Side-chain and backbone requirements of a nanobody modelled against BamE

An exposed β-strand poses a double chemical problem: its backbone needs hydrogen-bond partners, while its side chains can mix charged tips with nonpolar stems that must also be accommodated. The site examined here, formed largely of strands, belongs to an outer membrane protein assembly factor BamE domain-containing protein from unclassified Betaproteobacteria. All structures and effects on binding were computed, and none was measured.

Target sequence: MTRTISRLLTVTALTLALAGCGSKLNEENFARIQDDMTEQQVIDLLGTPTETSSMGALGMSGTAAVWRDKNAAISVQFVNGKVRLKQFERAKP

Starting nanobody: QVQLVESGGGLVQPGGSLRLSCAASGSIFIFNNMGWYRQAPGKQRELVAHISSGGSTNYADSVKGRFTISRDNAKNTVYLQMNSLKPEDTAVYYCNELLGPAEGYEVIGVSGSGSWGQGTQVTVSS

Co-folded model of the target and the binder:
Amino acid sequence: MTRTISRLLTVTALTLALAGCGSKLNEENFARIQDDMTEQQVIDLLGTPTETSSMGALGMSGTAAVWRDKNAAISVQFVNGKVRLKQFERAKP
Amino acid sequence: QVQLVESGGGLVQPGGSLRLSCAASGSIFIFNNMGWYRQAPGKQRELVAHISSGGSTNYADSVKGRFTISRDNAKNTVYLQMNSLKPEDTAVYYCNELLGPAEGYEVIGVSGSGSWGQGTQVTVSS
């Protein structure tokens, strides 16, 4: 009796947690990314990026990070530790 | 910091052609992917064409077959040849760099600090 109730509650809690994670890649959070934010501040907002890459030029340093799930992607270029360019993509049907 | 200057817009009749140019200063952003965007009054800016540093091109469905993007890396210039223009092509056109669009996704927004130019107006009157 109690095992069945515990399993149902556990599944419900897990499903709610998974559903909440997908909403981070949305227009509201994309708008919150500001050009003076650091990489860590964007990570605090969006979580760990799916992939990152580095680029560099004389007197400048840069990284690009991508957050991607099944519905959306957010890409951010950081130059000298600050947001320089941000991009929002939606999955095609 | 990259500066972008768009030119070549104007007033044309439906079916007409225009060639837009985008002059870029600064070397780092010229080696990235480059795109042409447009924004009609009251609408969001949309990506209509993009070209990789290696010359691979992609187009929005609404302009495919009518628009051609190209680049001349020696001149730090990107072009948009627009043929068979329609009234719905009326907008301010902007160039900018973009982060490589992911396969299976479409770009719906790009924003960056100080990288947008003033754009060039294209008006197609019926």
């Amino acid at each position: 009796m109690t095992r069945t109730i515990s399993r149902l509650l556990t599944v419900t809690a897990l499903t709610l947690a998974l559903a909440g994670c997908g909403s981070k890649l949305n227009e509201e959070n994309f708008a919150r990314i500001q050009d003076d934010m650091t990489e860590q501040q964007v990570i605090d907002l969006l979580g760990t990026p799916t992939e990152t890459s580095s680029m560099g030029a004389l007197g400048m340093s840069g990284t690009a990070a991508v957050w991607r799930d099944k519905n959306a992607a957010i890409s951010v270029q950081f130059v000298n530790g600050k947001v320089r360019l941000k991009q929002f993509e939606r999955a095609k049907p | 910091q990259v500066q972008l200057v768009e030119s070549g817009g104007g007033l044309v009749q439906p079916g007409g052609s225009l060639r837009l140019s985008c002059a870029a200063s600064g070397s780092i952003f010229i080696f990235n992917n480059m795109g042409w965007y447009r924004q009609a009054p009251g609408k969001q800016r949309e990506l209509v064409a993009h070209i990789s540093s290696g010359g691979s091109t992609n187009y929005a469905d609404s302009v495919k077959g009518r628009f051609t993007i190209s680049r001349d890396n020696a001149k730090n210039t990107v072009y948009l040849q627009m043929n068979s223009l329609k009234p719905e092509d009326t907008a301010v056109y902007y160039c900018n760099e973009l982060l490589g669009p992911a396969e299976g996704y479409e770009v719906i927004g790009v924003s960056g600090s100080g990288s947008w130019g003033q754009g060039t107006q294209v008006t197609v009157s019926s």

Numbering runs sequentially along each chain, without an antibody scheme. In the starting model, the nanobody's CDR3 loop paired its backbone with target R84, K86, F88, R90 and K92. Each step was compared with the baseline, the best design up to that point. Substituted positions are the binder's and lie in CDR3 unless noted.

1. The first step was L99->F/S115->G. L99 had packed against target S75, V76, Q77, L85 and Q87, while S115 had no lasting contact. The variant underperformed in silico and was set aside. F99 packed only against target A64 and S75, and G115 grazed R84, suggesting that the rigid ring fitted less well than leucine.

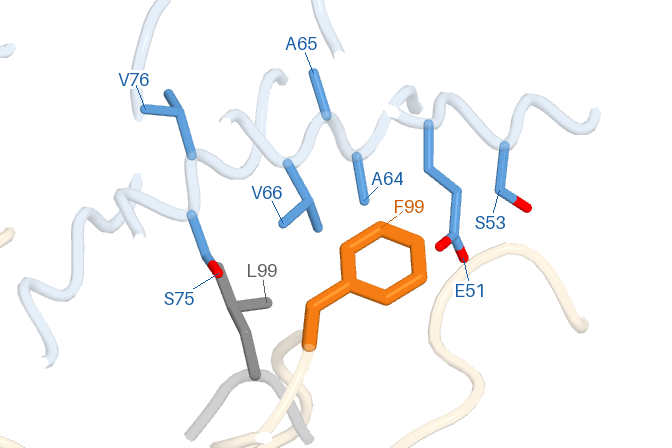
L99->F near target A64, S75 and V76, with the old side chain gray, the new one orange and target residues blue. Throughout, dashed lines are the polar contacts of just the one model drawn; only those that persist from model to model count as bonds in the text.

2. In E106->V/S113->P, the glutamate had paired its backbone with target R90 and packed on K92, and the serine had paired with R84. This combination was expected to enhance affinity and became the baseline. V106 kept the same contacts, while P113 traded the backbone bond for packing on target R84. Valine favors extended strands and proline restricts the backbone, so either may have steadied the loop.

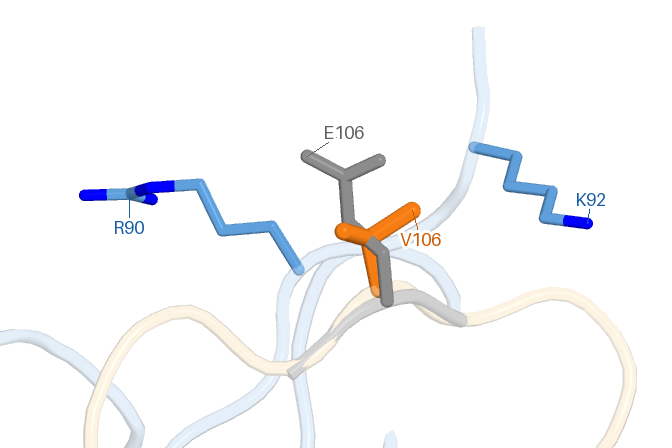
E106->V beside target R90 and K92.

3. G104->Q/V110->I replaced a glycine backbone-bonded to target K92 and a valine resting on L85 and Q87. By the model, the result was less likely to bind, and it was dropped. Both new residues retained those contacts, leaving the decline unexplained, although position 104 may need glycine's conformational freedom.

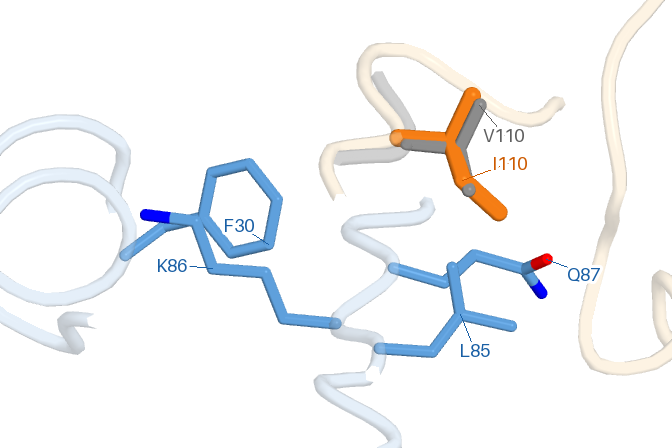
V110->I with target F30, L85, K86 and Q87.

4. Before A102->S/V107->I, the backbone of A102 had bonded to target E89, and V107 had covered Q87 and E89. The variant was expected to be a stronger binder, and both substitutions were carried forward. S102 added hydrogen bonds to target R68 and E89, and I107 kept valine's partners, though binder V110 lost target L85. The new hydroxyl or the larger nonpolar side chain could have been responsible.

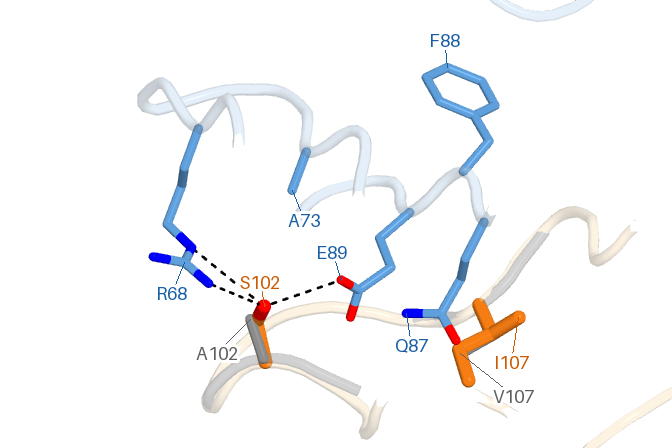
V107->I and A102->S among target R68, Q87 and E89.

5. L98->V/G104->S altered a leucine that only brushed target L85 and Q87, along with the glycine bonded to K92. The pair was expected to reduce affinity sharply, so the baseline stood. No reliable bound structure emerged. With no contacts to inspect, a disturbed loop conformation was only a conjecture.

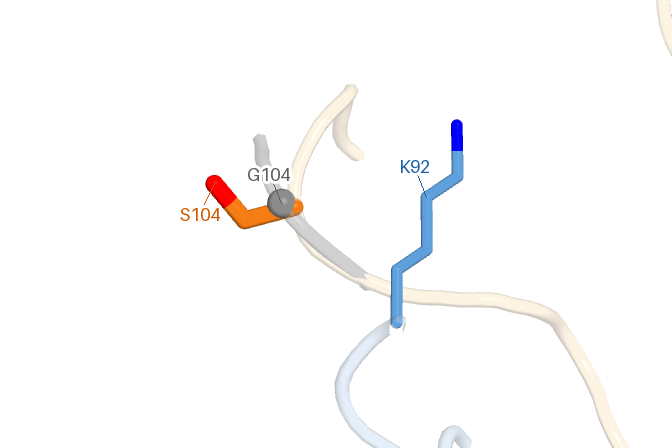
G104->S near target K92.

6. N32->D/P113->S changed a CDR1 asparagine that hydrogen-bonded to target Q77 and reverted the proline lying on R84. This design underperformed badly in silico and was discarded. D32 made no stable contact, whereas S113 regained the backbone bond to target R84 and reached D35. Aspartate lacks asparagine's side-chain donor, which may have mattered, as may the loss of proline's rigidity.

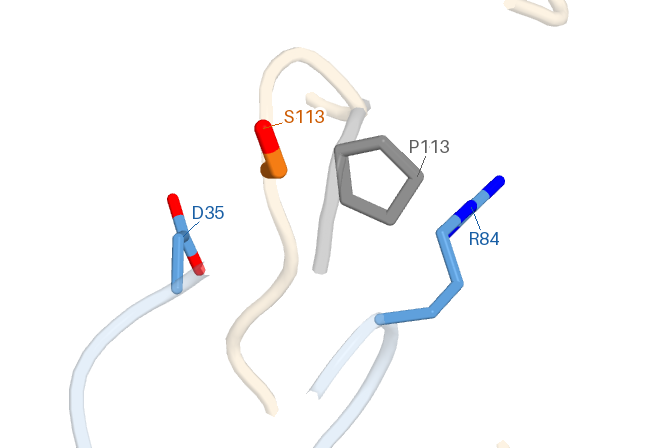
P113->S with target D35 and R84.

7. L99->F/Y105->W enlarged two extensively packed residues. L99 lay on the target patch around Q77 and L85; Y105 lay against R68, A72, A73 and E89 through A91, and bonded to the D69 backbone. A much weaker binder was expected, and neither change was kept. F99 retained leucine's contacts this time. W105 also reached target N71 but lost the D69 bond, suggesting a role for tyrosine's hydroxyl.

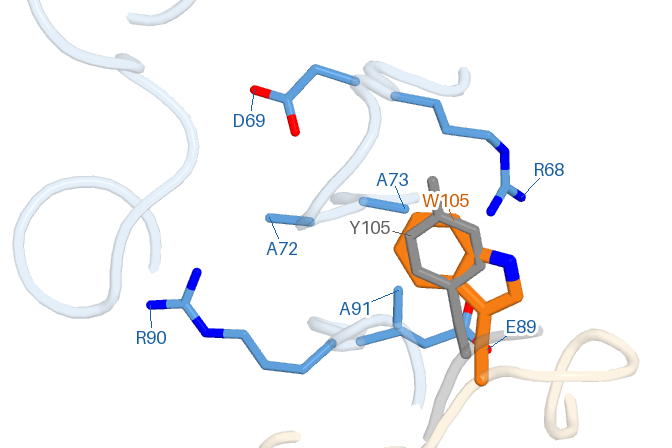
Y105->W among target R68, D69, A73, E89 and R90.

8. Y105->D/S111->D put carboxylates in place of that tyrosine and of a serine that packed and backbone-paired with target K86. The model made this variant far less likely to bind, leaving the baseline unchanged. It could not be placed on the target with confidence. Plausibly, aspartate could not replace the aromatic surface and was repelled by target E89, though D111 may also have contributed.

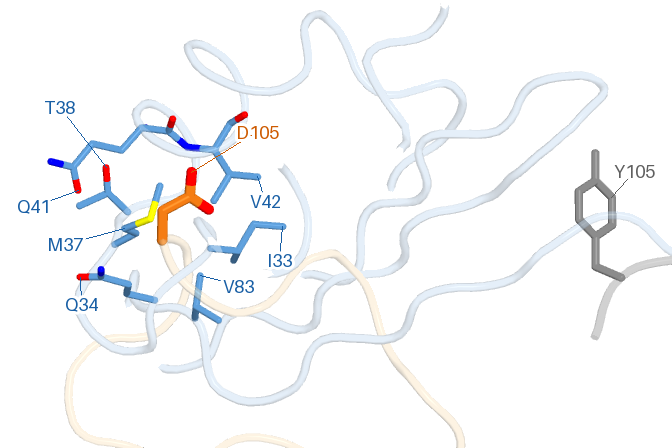
Y105->D laid onto the earlier design's pose, with target I33, Q34, M37 and V83 among the residues drawn.

9. In P101->N/G109->V, the proline had only skimmed target E89, while the glycine had paired with the F88 backbone. Affinity was expected to fall steeply, and the variant was rejected. Again no dependable pose was found. Valine may have crowded the strand pairing, or removing proline may have loosened the loop.

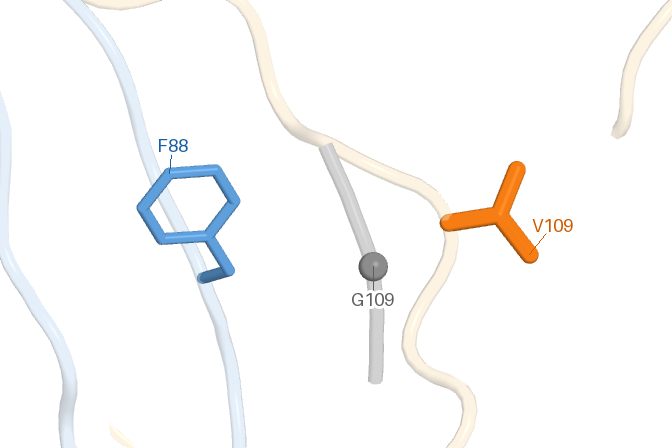
G109->V beside target F88.

10. G104->K/I108->T targeted the glycine bonded to target K92 and an isoleucine that paired with F88 and packed across F88, E89 and R90. The design fell far short of the baseline in silico and was not retained. Both backbone pairings survived, but T108 packed only on target R90. Binder E103 gained a bond to target K92, and binder S102 lost one to E89. Smaller, polar threonine probably covered the strand inadequately.

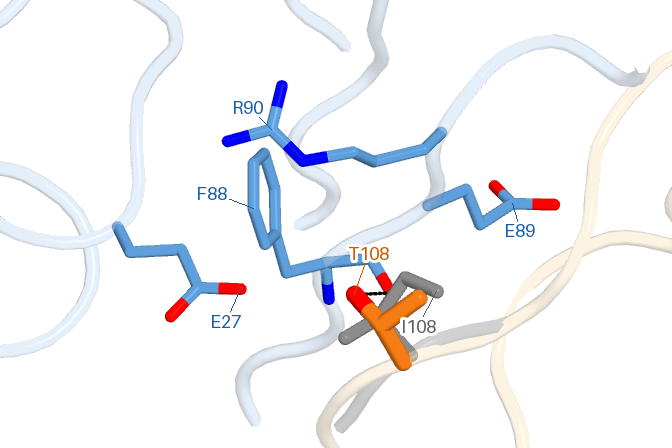
I108->T with target E27, F88, E89 and R90.

11. N32->R/I108->T combined the same replacement of the isoleucine on target F88 with a change to the CDR1 partner of Q77. It was expected to be a far weaker binder and was dropped. R32 still bonded to target Q77 but brought positive charge close to R84. T108 added a bond to the target F88 backbone, yet again packed only on R90. Repulsion and lost packing probably outweighed the polar gains.

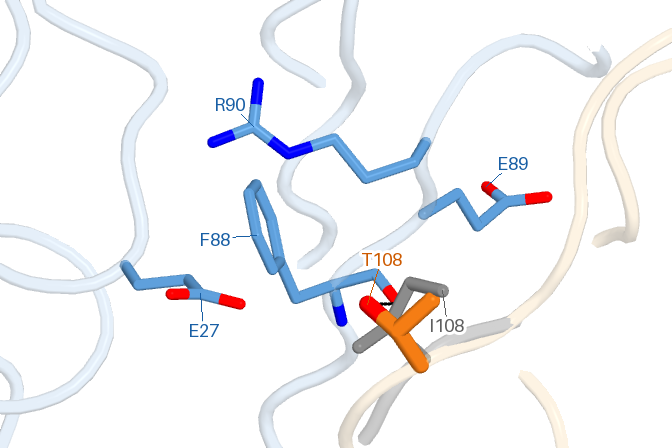
I108->T near target F88, E89 and R90.

12. I28->P/S111->P placed prolines at a CDR1 position that lightly touched target R84 and at the serine paired with K86. Binding became much less likely, by the model, and the baseline held. The nanobody shifted: P28 had no persistent contact, P111 lost the pairing, and contacts with target Q77 and Q87 were lost elsewhere. Proline has no backbone NH, so it probably interrupted the strand at 111.

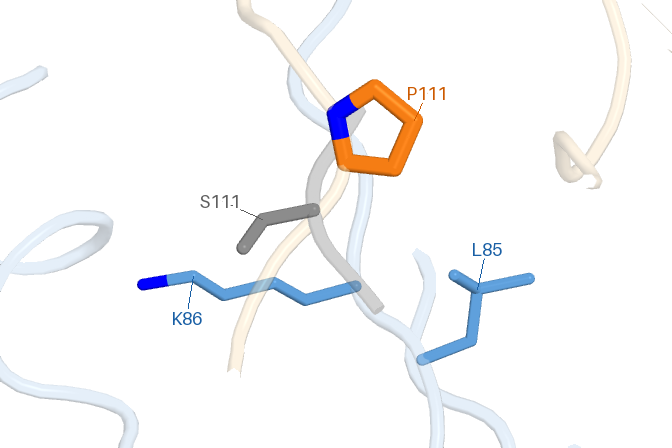
S111->P beside target L85 and K86.

13. S102->H/P113->W introduced aromatic rings where serine had bonded to target R68 and E89 and proline had rested on R84. The variant was expected to reduce affinity and was passed over. H102 packed on target V66, R68 and E89 but lost the R68 bond. W113 packed on target D35 and R84 and bonded to the V83 and R84 backbone. These broader contacts did not explain the decline; crowding or greater flexibility might.

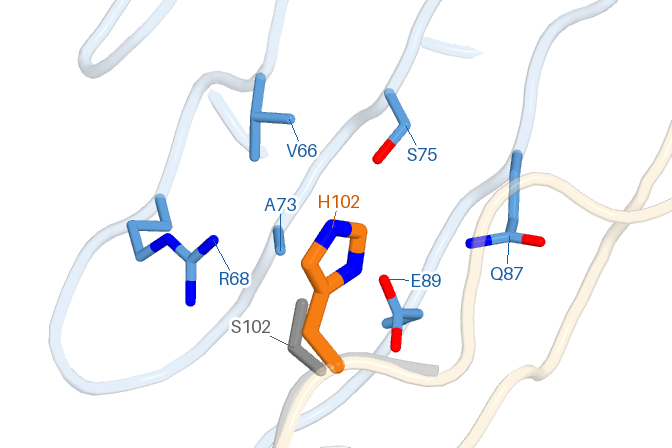
S102->H among target V66, R68 and E89.

14. N32->K/I108->Y replaced the CDR1 asparagine bonded to target Q77 and the isoleucine spanning F88 to R90. The pair underperformed by a wide margin in silico and was discarded. K32 lost the bond and placed its charge near target R84. Y108 kept the backbone pairing but, like threonine, packed only on R90, suggesting that aliphatic shape mattered more than size.

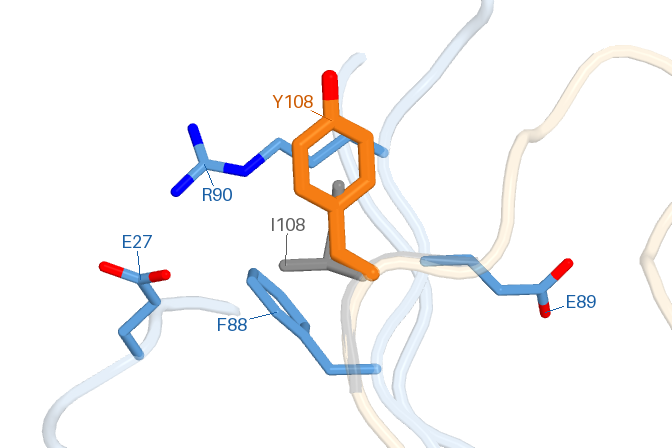
I108->Y with target E27, F88, E89 and R90.

15. L99->F/P113->F exchanged the leucine on the target's S75–Q77 patch and the proline on R84. A much weaker binder was expected, so the baseline remained. F99 added target A64, and F113 reached D35, V83 and K86 while pairing with R84, but binder N32 lost its bond to Q77. The added bulk may have disturbed neighboring interactions.

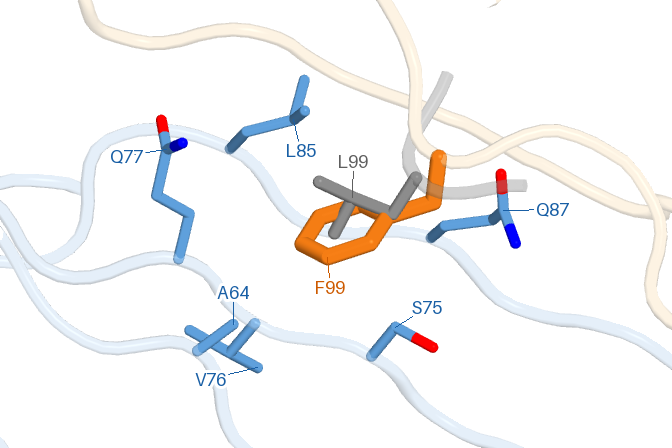
L99->F among target A64, S75, Q77, L85 and Q87.

16. In G100->K/S102->G, the glycine's backbone had bonded to target Q87, and the serine had bonded to R68 and E89. This variant outperformed the baseline in silico and replaced it. K100 only grazed target Q87 and E89, and G102 kept just the backbone bond to E89. The serine hydroxyl was thus dispensable in this setting. The contacts did not explain the gain, but a more comfortable turn or distant attraction between lysine and target E89 was possible.

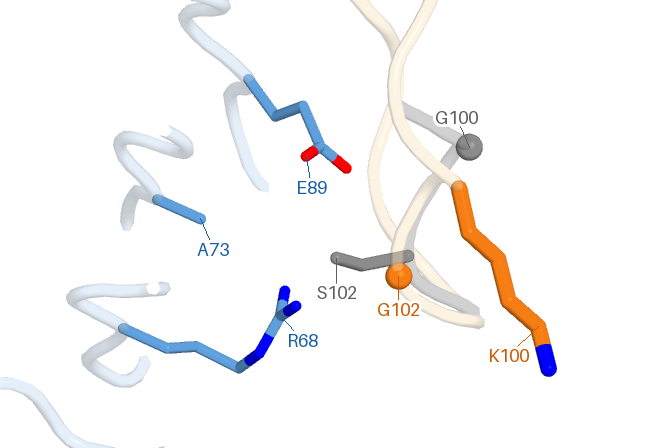
S102->G and G100->K near target R68, A73 and E89.

The best design came from step 16 and carried G100->K/A102->G/E106->V/V107->I/S113->P. It was expected to be a far stronger binder than the start. Its confidently modelled interface also included a salt bridge from binder E97 to target R84, and CDR1 packing by I28 and F31 on target M60 and A57, respectively.

Final nanobody: QVQLVESGGGLVQPGGSLRLSCAASGSIFIFNNMGWYRQAPGKQRELVAHISSGGSTNYADSVKGRFTISRDNAKNTVYLQMNSLKPEDTAVYYCNELLKPGEGYVIIGVSGPGSWGQGTQVTVSS

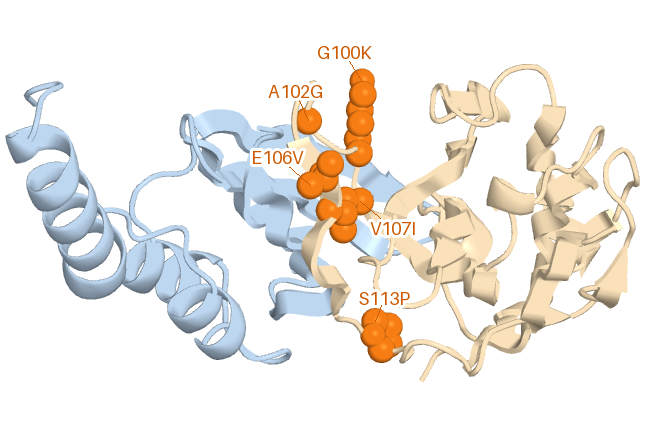
The final complex, with the target pale blue, the binder pale orange and side chains differing from the start as orange spheres.

Because substitutions came in pairs, individual preferences remained inferences. The predictions favored a CDR3 strand paired with target K86, F88, R90 and K92, bearing branched aliphatic side chains at binder 106, 107, 108 and 110. They favored leucine at 99 for the patch around target Q77 and L85, tyrosine at 105 for packing and the D69 backbone bond, and neutral asparagine at 32 for Q77. Glycine at 102, 104 and 109, lysine at 100, serine at 111 and proline at 113 completed the preferred loop. They disfavored charge at 32, aromatic bulk at 99, 102, 108 or 113, threonine at 108, tryptophan or aspartate at 105, and proline or aspartate at 111.